User: How does this minibinder sit on its target, a bacterial MaoC-like domain-containing protein?

Target: MSSATGLAPGDSVEFRRALSAADIIAFAGLSGDDDPVHVDADFARTTVFGRCIAHGAHVMALVSAASSLMSRRAVAAGCRGTPVSAGYDRIRFTHPVFAGDSLTVRYTIDAVEESPARSLSRFEVANQDGKTCLVGTHILRFA

Starting design: SSERLRRLQEELEELIDELAEAYAKLVASGATPSEYEAARADHERQWERVDRQEEKIAEEANS

Computed backbone of the complex, before any changes:
């Protein structure tokens, strides 16, 4: 018999994803968020960044991918039901993400609860220079 | 100890809150060159505080 979550504190997944200029433009089209700071190089040159930056929500999407990898681990470990994303908490953006950045996504179980069955996980996204760009908590709920 | 490690991790989260506030000031529109320079310096300082805290956590986890 497995626990309700199939997970334990310290369990983690990590992967790397490069963000291209084409990815940022595609996300602007998908989301409808075409703010000039993301898509207009001439405008972005006037900002403190000097170039276009990725949407914070785009960086969050990588966390969703990490949570899917962890969910597959939970299912393989015999968790109860299908894990579902129940929310995000304490989201902090701490550094811009630029086209060409290689992002490392780290998603680590901090706590497991049994009633209701949930996992609370710390996620972090860092760029190729080790600068943290995004930190927060993700909640998976199990039946 | 587990209690010391948890305290260090809670402190890290508070430092990350301050780093995020420094980042928000860095991205604020309308900054003068002097204001931008100060915001960039503050953001770098908060990075150093976070790095030092992460080192403390790593040392505690390995002790």
């Amino acid at each position: 018999m497995s626990s309700a979550t199939g997970l334990a504190p310290g369990d983690s997944v990590e992967f790397r994803r490069a963000l291209s200029a084409a990815d940022i433009i595609a996300f602007a089209g998908l989301s409808g968020d075409d703010d000039p700071v993301h898509v207009d190089a001439d405008f972005a040159r006037t900002t403190v960044f000097g170039r276009c930056i990725a949407h914070g929500a785009h960086v969050m999407a990588l966390v969703s991918a990490a949570s899917s990898l962890m969910s597959r681990r939970a299912v393989a470990a015999g968790c109860r039901g299908t894990p579902v994303s129940a929310g995000y908490d304490r989201i902090r953006f701490t550094h811009p993400v630029f086209a060409g950045d290689s992002l490392t996504v780290r998603y680590t179980i901090d706590a497991v609860e049994e009633s209701p069955a949930r996992s609370l996980s710390r996620f972090e996204v860092a760029n190729q220079d080790g600068k943290t760009c995004l930190v927060g908590t993700h909640i998976l709920r199990f039946a | 100890s587990s209690e010391r490690l948890r305290r260090l991790q809670e402190e890290l989260e508070e430092l990350i809150d301050e780093l995020a506030e420094a980042y928000a000031k860095l991205v604020a529109s309308g900054a003068t060159p002097s204001e931008y320079e100060a915001a960039r310096a503050d953001h770098e300082r908060q990075w150093e505080r976070v790095d030092r805290q992460e080192e403390k956590i790593a040392e505690e986890a390995n002790s």

Advisor: All structures and effects described here are computed predictions, evaluated at the interface, not measurements. On the binder's first helix, Glu13 forms salt bridges with target Arg92 and Arg122, and Asp17 with target Arg90 and Arg92. Binder Ile16, Leu19 and Ala20 lie against the target, and Tyr23 nestles among its loops. On the second helix, His43 hydrogen-bonds to the backbone of target Thr94, and Trp47 rests on target Lys131 and Thr132.

User: What do L19S and A20Y do? Binder Leu19 touches target Thr94, and Ala20 touches target Arg92.

Advisor: The calculation strongly disfavors this mutant and finds no reliable binding pose. Serine may lose nonpolar contact, while tyrosine may be too bulky.

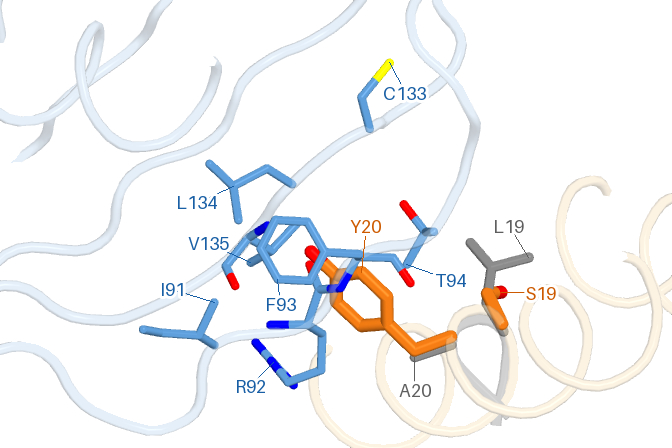
L19S and A20Y overlaid on the earlier pose near target Arg92 and Thr94, with old side chains gray, new ones orange and target residues blue. These views use one predicted model apiece and draw its polar contacts as dashes; only those that persist from model to model count as bonds in the text.

User: And D17E with A20K, where the old residues meet target Arg90 and Arg92?

Advisor: Predicted affinity is far lower, with no dependable placement. Lysine plausibly brings crowding and positive charge to an already positive patch.

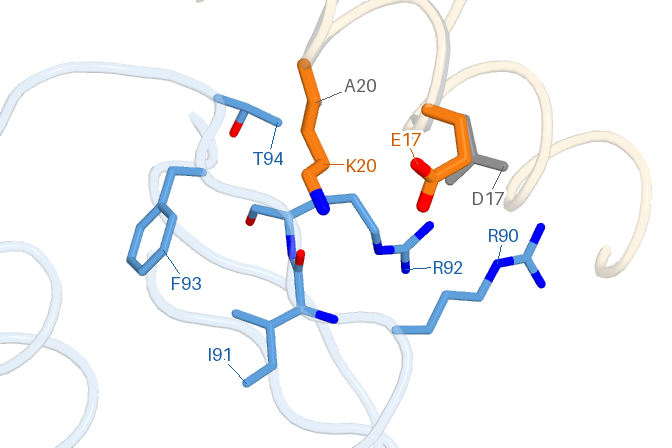
D17E and A20K overlaid on the earlier pose near target Arg90 and Arg92.

User: What about E13Q and I16N? Glu13 pairs with target Arg92 and Arg122, and Ile16 touches target Arg92 and Val135.

Advisor: This pair comes out far behind in the prediction. No convincing complex emerges, perhaps because a charge and a hydrophobic contact disappear together.

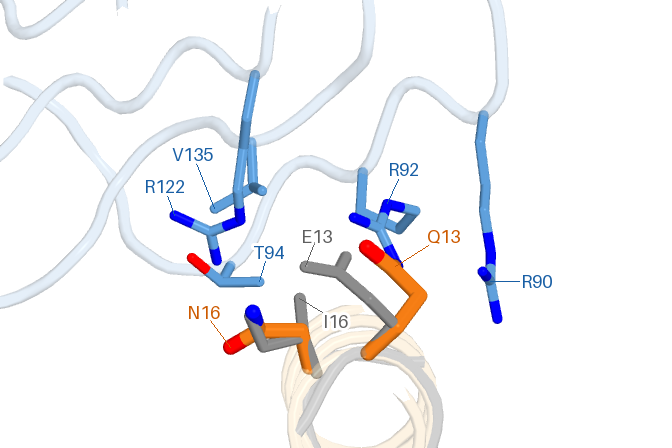
E13Q and I16N overlaid on the earlier pose near target Arg92, Arg122 and Val135.

User: How do D17T and A20G fare, again at the contacts with target Arg90 and Arg92?

Advisor: They are disfavored by the calculation. Thr17 trades salt bridges for hydrogen bonds, Gly20 only grazes target Phe93 and Thr94, and binder Ile16 loses target Val135. Glycine may also loosen the helix.

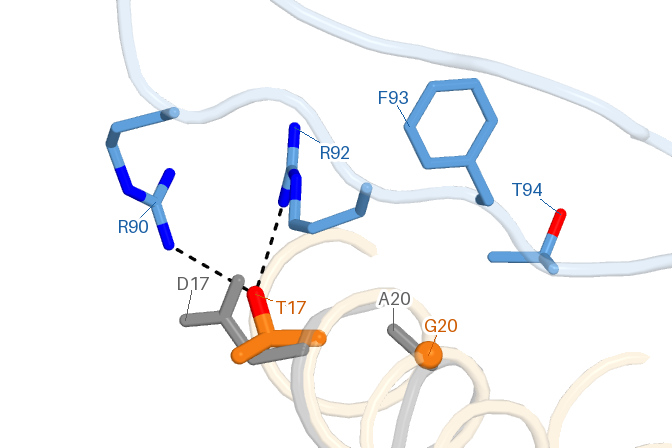
D17T and A20G with target Arg90, Arg92, Phe93 and Thr94.

User: What of V27T, R40K and E54K? Val27 touches target Phe49, Arg40 has no regular partner, and Glu54 lies near target Glu124.

Advisor: This mutant comes out ahead in the prediction and becomes the template, the design that further mutations build on. Lys54 forms a salt bridge with target Glu124 and a hydrogen bond with target Thr132, while the other two positions gain no contacts. Turning repulsion into attraction is the likely reason, though E54K is not tested alone.

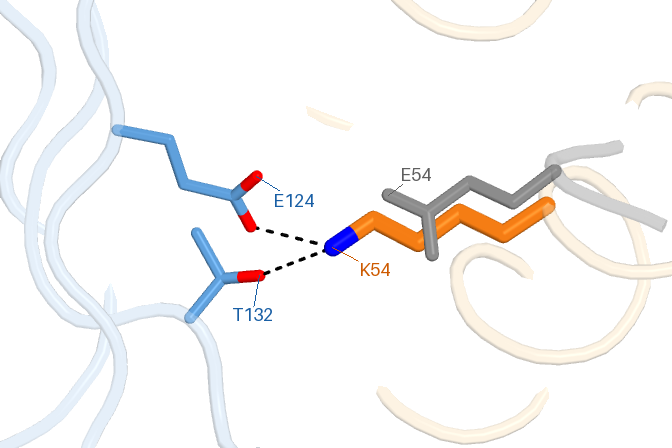
E54K with target Glu124 and Thr132.

User: And E14R, D17L and Y36N? Glu14 grazes target Arg90, Asp17 pairs with target Arg90 and Arg92, and Tyr36 touches target Val48.

Advisor: Predicted affinity is about unchanged, so the template stays. Leu17 leans on target Arg92, and Asn36 still reaches Val48. Binder Glu13 and Ile16 also lose their hold on Arg92, so the contacts do not explain this tolerance.

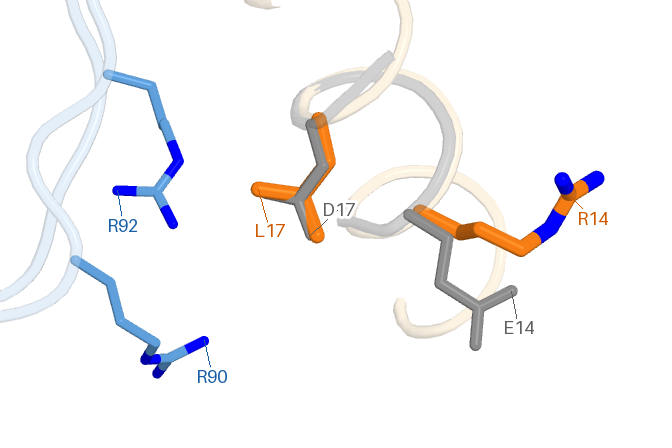
D17L and E14R with target Arg90 and Arg92.

User: What happens with I16Y, D17E and K54R? Ile16 touches target Arg92 and Val135, Asp17 the same two arginines, and Lys54 target Glu124 and Thr132.

Advisor: The prediction is roughly a tie, and the template is kept. Tyr16 lies against target Thr132 and Val135, while Glu17 and Arg54 preserve their positions' salt bridges, probably because each keeps its charge.

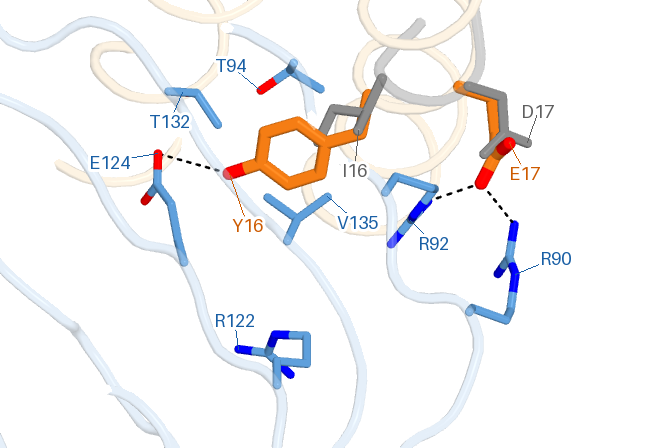
I16Y and D17E with target Arg90, Arg92, Thr132 and Val135.

User: How about E14N and Y36F? Glu14 skims target Arg90, and Tyr36 rests on target Val48.

Advisor: The calculation has no real preference, so neither is adopted. Both contacts persist, suggesting that the Glu14 charge and Tyr36 hydroxyl matter little.

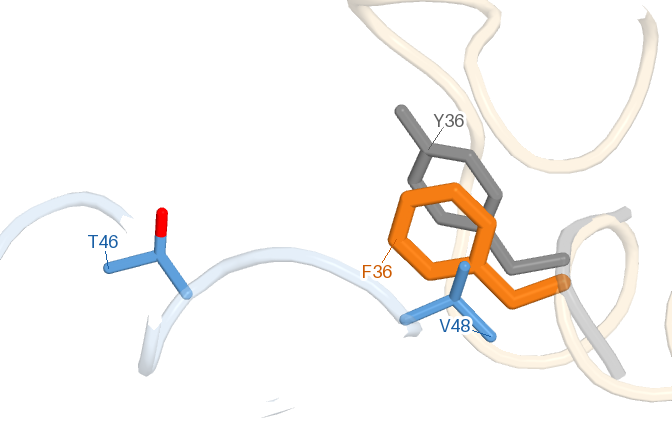
Y36F with target Thr46 and Val48.

User: And E13Y with I16D, replacing residues that meet target Arg92, Arg122 and Val135?

Advisor: Predicted affinity is lower. Tyr13 keeps the backbone hydrogen bond with target Arg92 but loses both salt bridges. Asp16 pairs with target Arg122, yet its charge may sit poorly against nonpolar Val135.

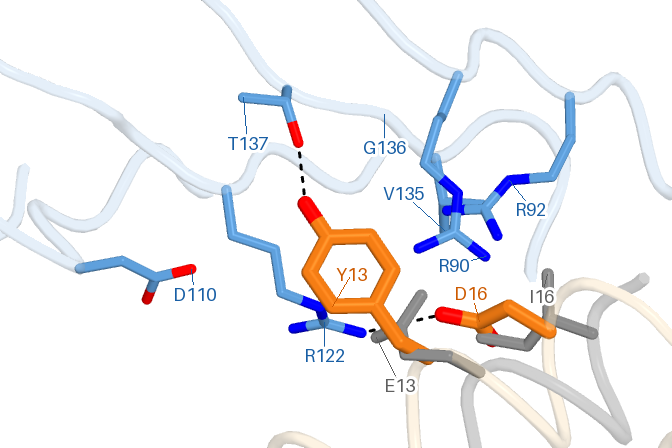
E13Y and I16D with target Arg92, Arg122 and Val135.

User: What do I16S and L26E do? Ile16 touches target Arg92 and Val135, and Leu26 target Val48 and Phe49.

Advisor: The mutant falls behind in the prediction. Both new residues only brush the target, so reduced hydrophobic contact is a likely cause.

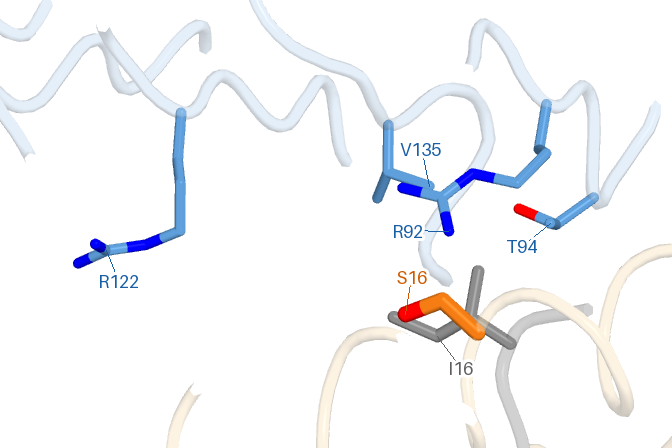
I16S with target Arg92, Thr94 and Val135.

User: And I16T with Y23I? Ile16 has those same partners, and Tyr23 touches target Phe49 and Phe93 through Pro96.

Advisor: They are heavily disfavored by the calculation, which cannot place the binder reliably. Isoleucine probably cannot cover the loops as a broad ring does, though Thr16 may contribute.

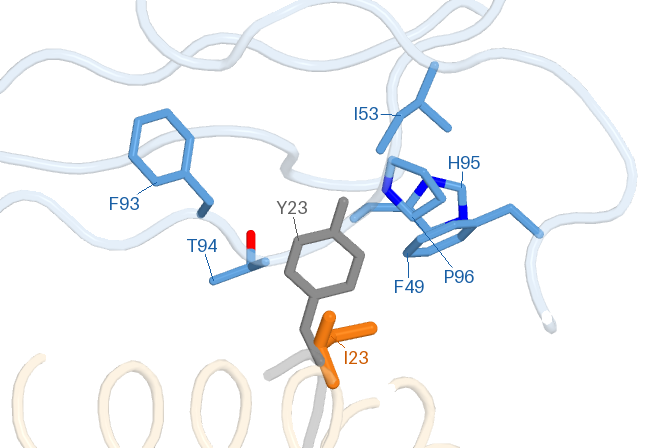
Y23I with target Phe49, Phe93, His95 and Pro96.

User: What about L19V and K54I? Leu19 touches target Thr94, and Lys54 bonds with target Glu124 and Thr132.

Advisor: Predicted affinity is much lower. Val19 still meets Thr94, but Ile54 has no lasting partner. New contacts from binder Trp47 and Asp51 apparently cannot offset the losses there and at target Arg92.

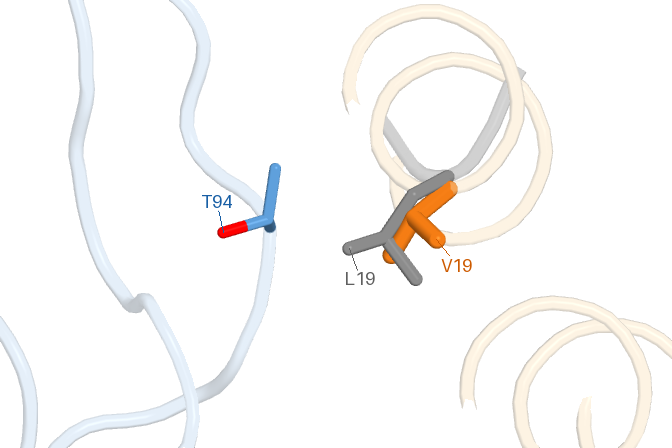
L19V with target Thr94.

User: How do I16Y and E35K fare? Ile16 touches target Arg92 and Val135, while Glu35 has no consistent contact.

Advisor: The calculation favors this mutant, making it the template. Tyr16 spans target Thr132 and Val135, and binder Gln9 reaches target Arg122 as Glu13 releases it. Lys35 stays free. The ring may fit this surface better, but I16Y earlier tied in different company, so the credit is uncertain.

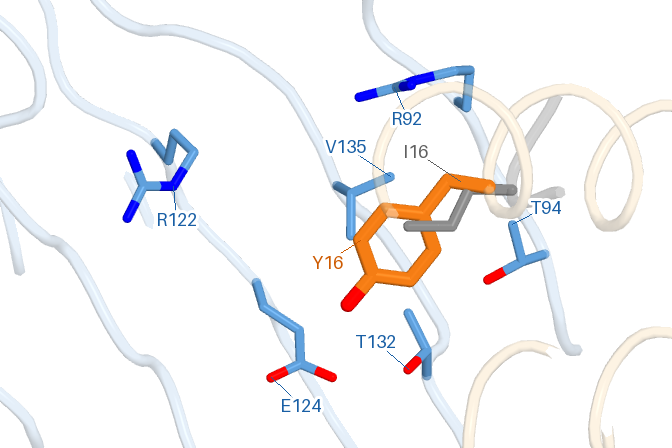
I16Y with target Arg92, Thr132 and Val135.

User: And D17E with K54Y? Asp17 pairs with target Arg90 and Arg92, and Lys54 with target Glu124.

Advisor: This one lands far behind in the prediction, without a trustworthy pose. Since Glu17 was tolerated alongside Arg54, losing the positive charge at 54 is the likelier cause.

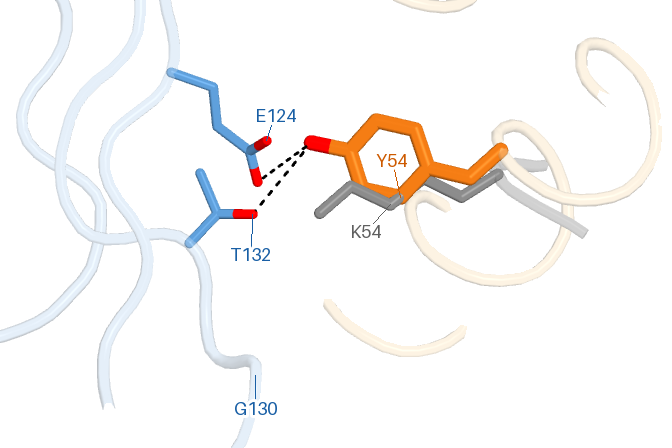
K54Y with target Glu124, Gly130 and Thr132.

User: What of Y16L and Y23F? Tyr16 touches target Thr132 and Val135, and Tyr23 the loops around target Phe49 and His95.

Advisor: The pair is disfavored by the calculation. Phe23 keeps all the loop contacts, whereas Leu16 loses Thr132, which points tentatively to position 16.

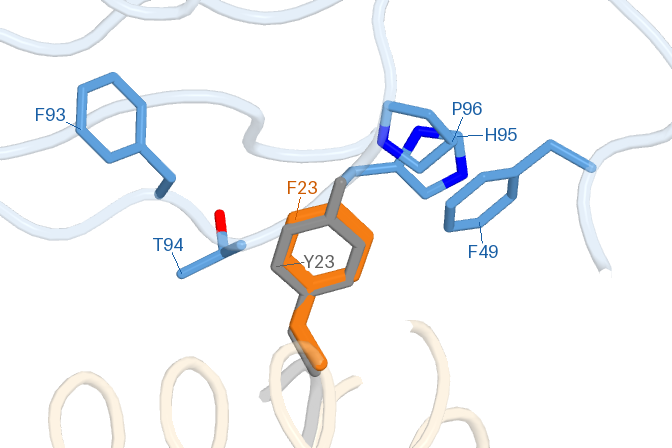
Y23F with target Phe49, Phe93, His95 and Pro96.

User: And D17L, A20L and L26F? Asp17 and Ala20 meet the target's arginine patch, and Leu26 now just grazes target Val48.

Advisor: Predicted affinity drops sharply, and no clear pose forms. Every mutant enlarging Ala20 behaves this way, suggesting tight space, although none changes it alone.

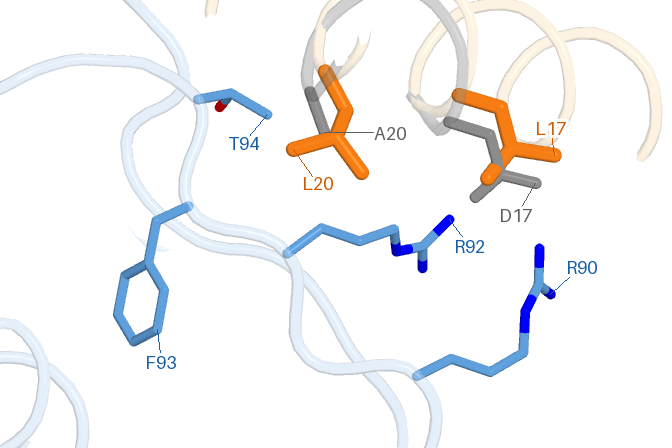
A20L and D17L with target Arg90, Arg92, Phe93 and Thr94.

User: What happens with E18K and T27Q? Glu18 has no regular partner, and Thr27 touches target Phe49.

Advisor: Predicted affinity is higher, and this becomes the template. Gln27 still touches Phe49 and Lys18 stays free, so the contacts offer no explanation. Glutamine may simply suit a helix better than threonine.

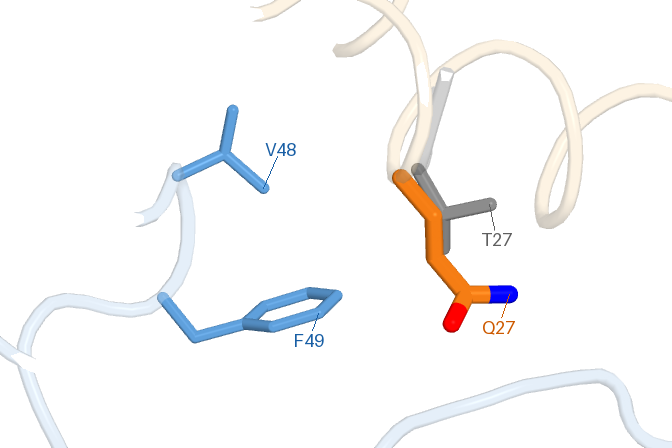
T27Q with target Val48 and Phe49.

User: How about Y23F and A31T? Tyr23 sits among the target's loops, while Ala31, in the binder's loop, makes no lasting contact.

Advisor: They come out about level in the prediction, leaving the template in place. Phe23 retains the ring's contacts, suggesting the hydroxyl is dispensable, and Thr31 only skims target Thr46 through Val48.

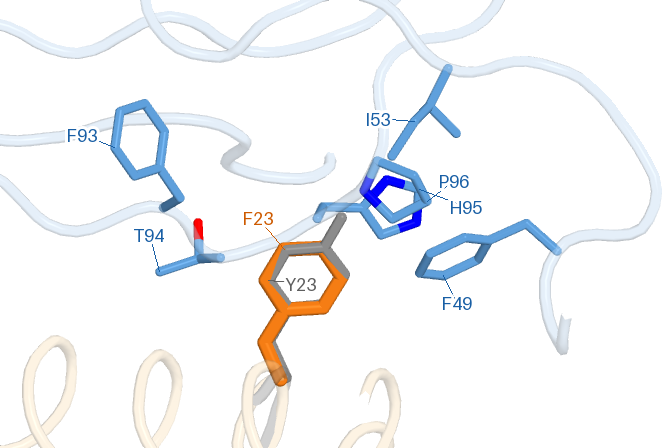
Y23F with target Phe49, Ile53, Phe93 and His95.

User: And A31T with Q46Y, where neither old residue consistently touches the target?

Advisor: The calculation disfavors them. Thr31 again skims the target, and binder Tyr46 finds no partner. The previous tie casts suspicion on Q46Y, but the contacts reveal no cause.

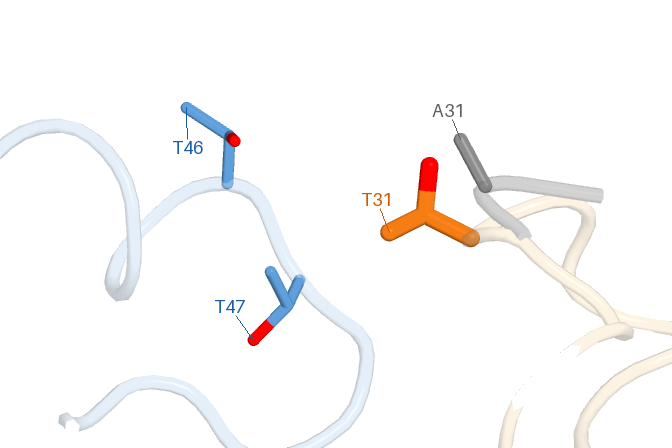
A31T with target Thr46 and Thr47.

User: Which design is best overall?

Advisor: The template carrying I16Y, E18K, V27Q, E35K, R40K and E54K comes out far ahead of the start in the prediction, with a confidently modelled interface.

Final design: SSERLRRLQEELEELYDKLAEAYAKLQASGATPSKYEAAKADHERQWERVDRQKEKIAEEANS

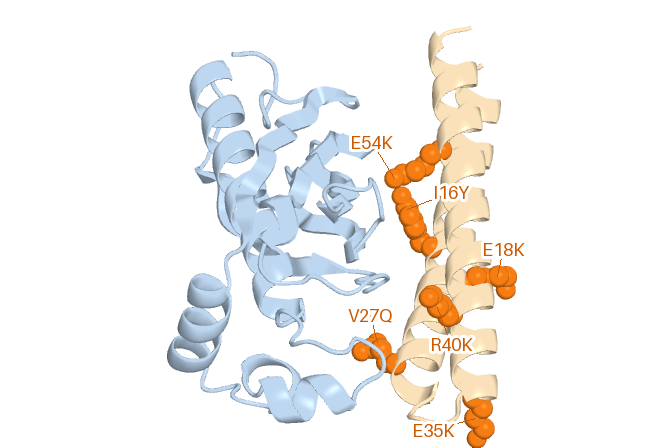
The final complex, with the target pale blue, the binder pale orange and side chains that differ from the start as orange spheres.

User: What does this target want from a binder?

Advisor: The predictions favor aromatic rings at binder position 23, against target Phe49 and Phe93 through Pro96, and at 16, against target Thr132 and Val135. Between them they favor Leu19 and a small Ala20. Position 54 does best with a positive charge facing target Glu124. Acidic binder residues at 13 and 17 complement the target's arginines, though one mutant tolerates leucine at 17. Binder His43 and Trp47 also hold the interface, but their replacement is untested.

Because mutations come in groups, the cautions are inferences: the predictions argue against bulk at 20, small polar residues at 16, losing the ring at 23, and an acidic or uncharged residue at 54.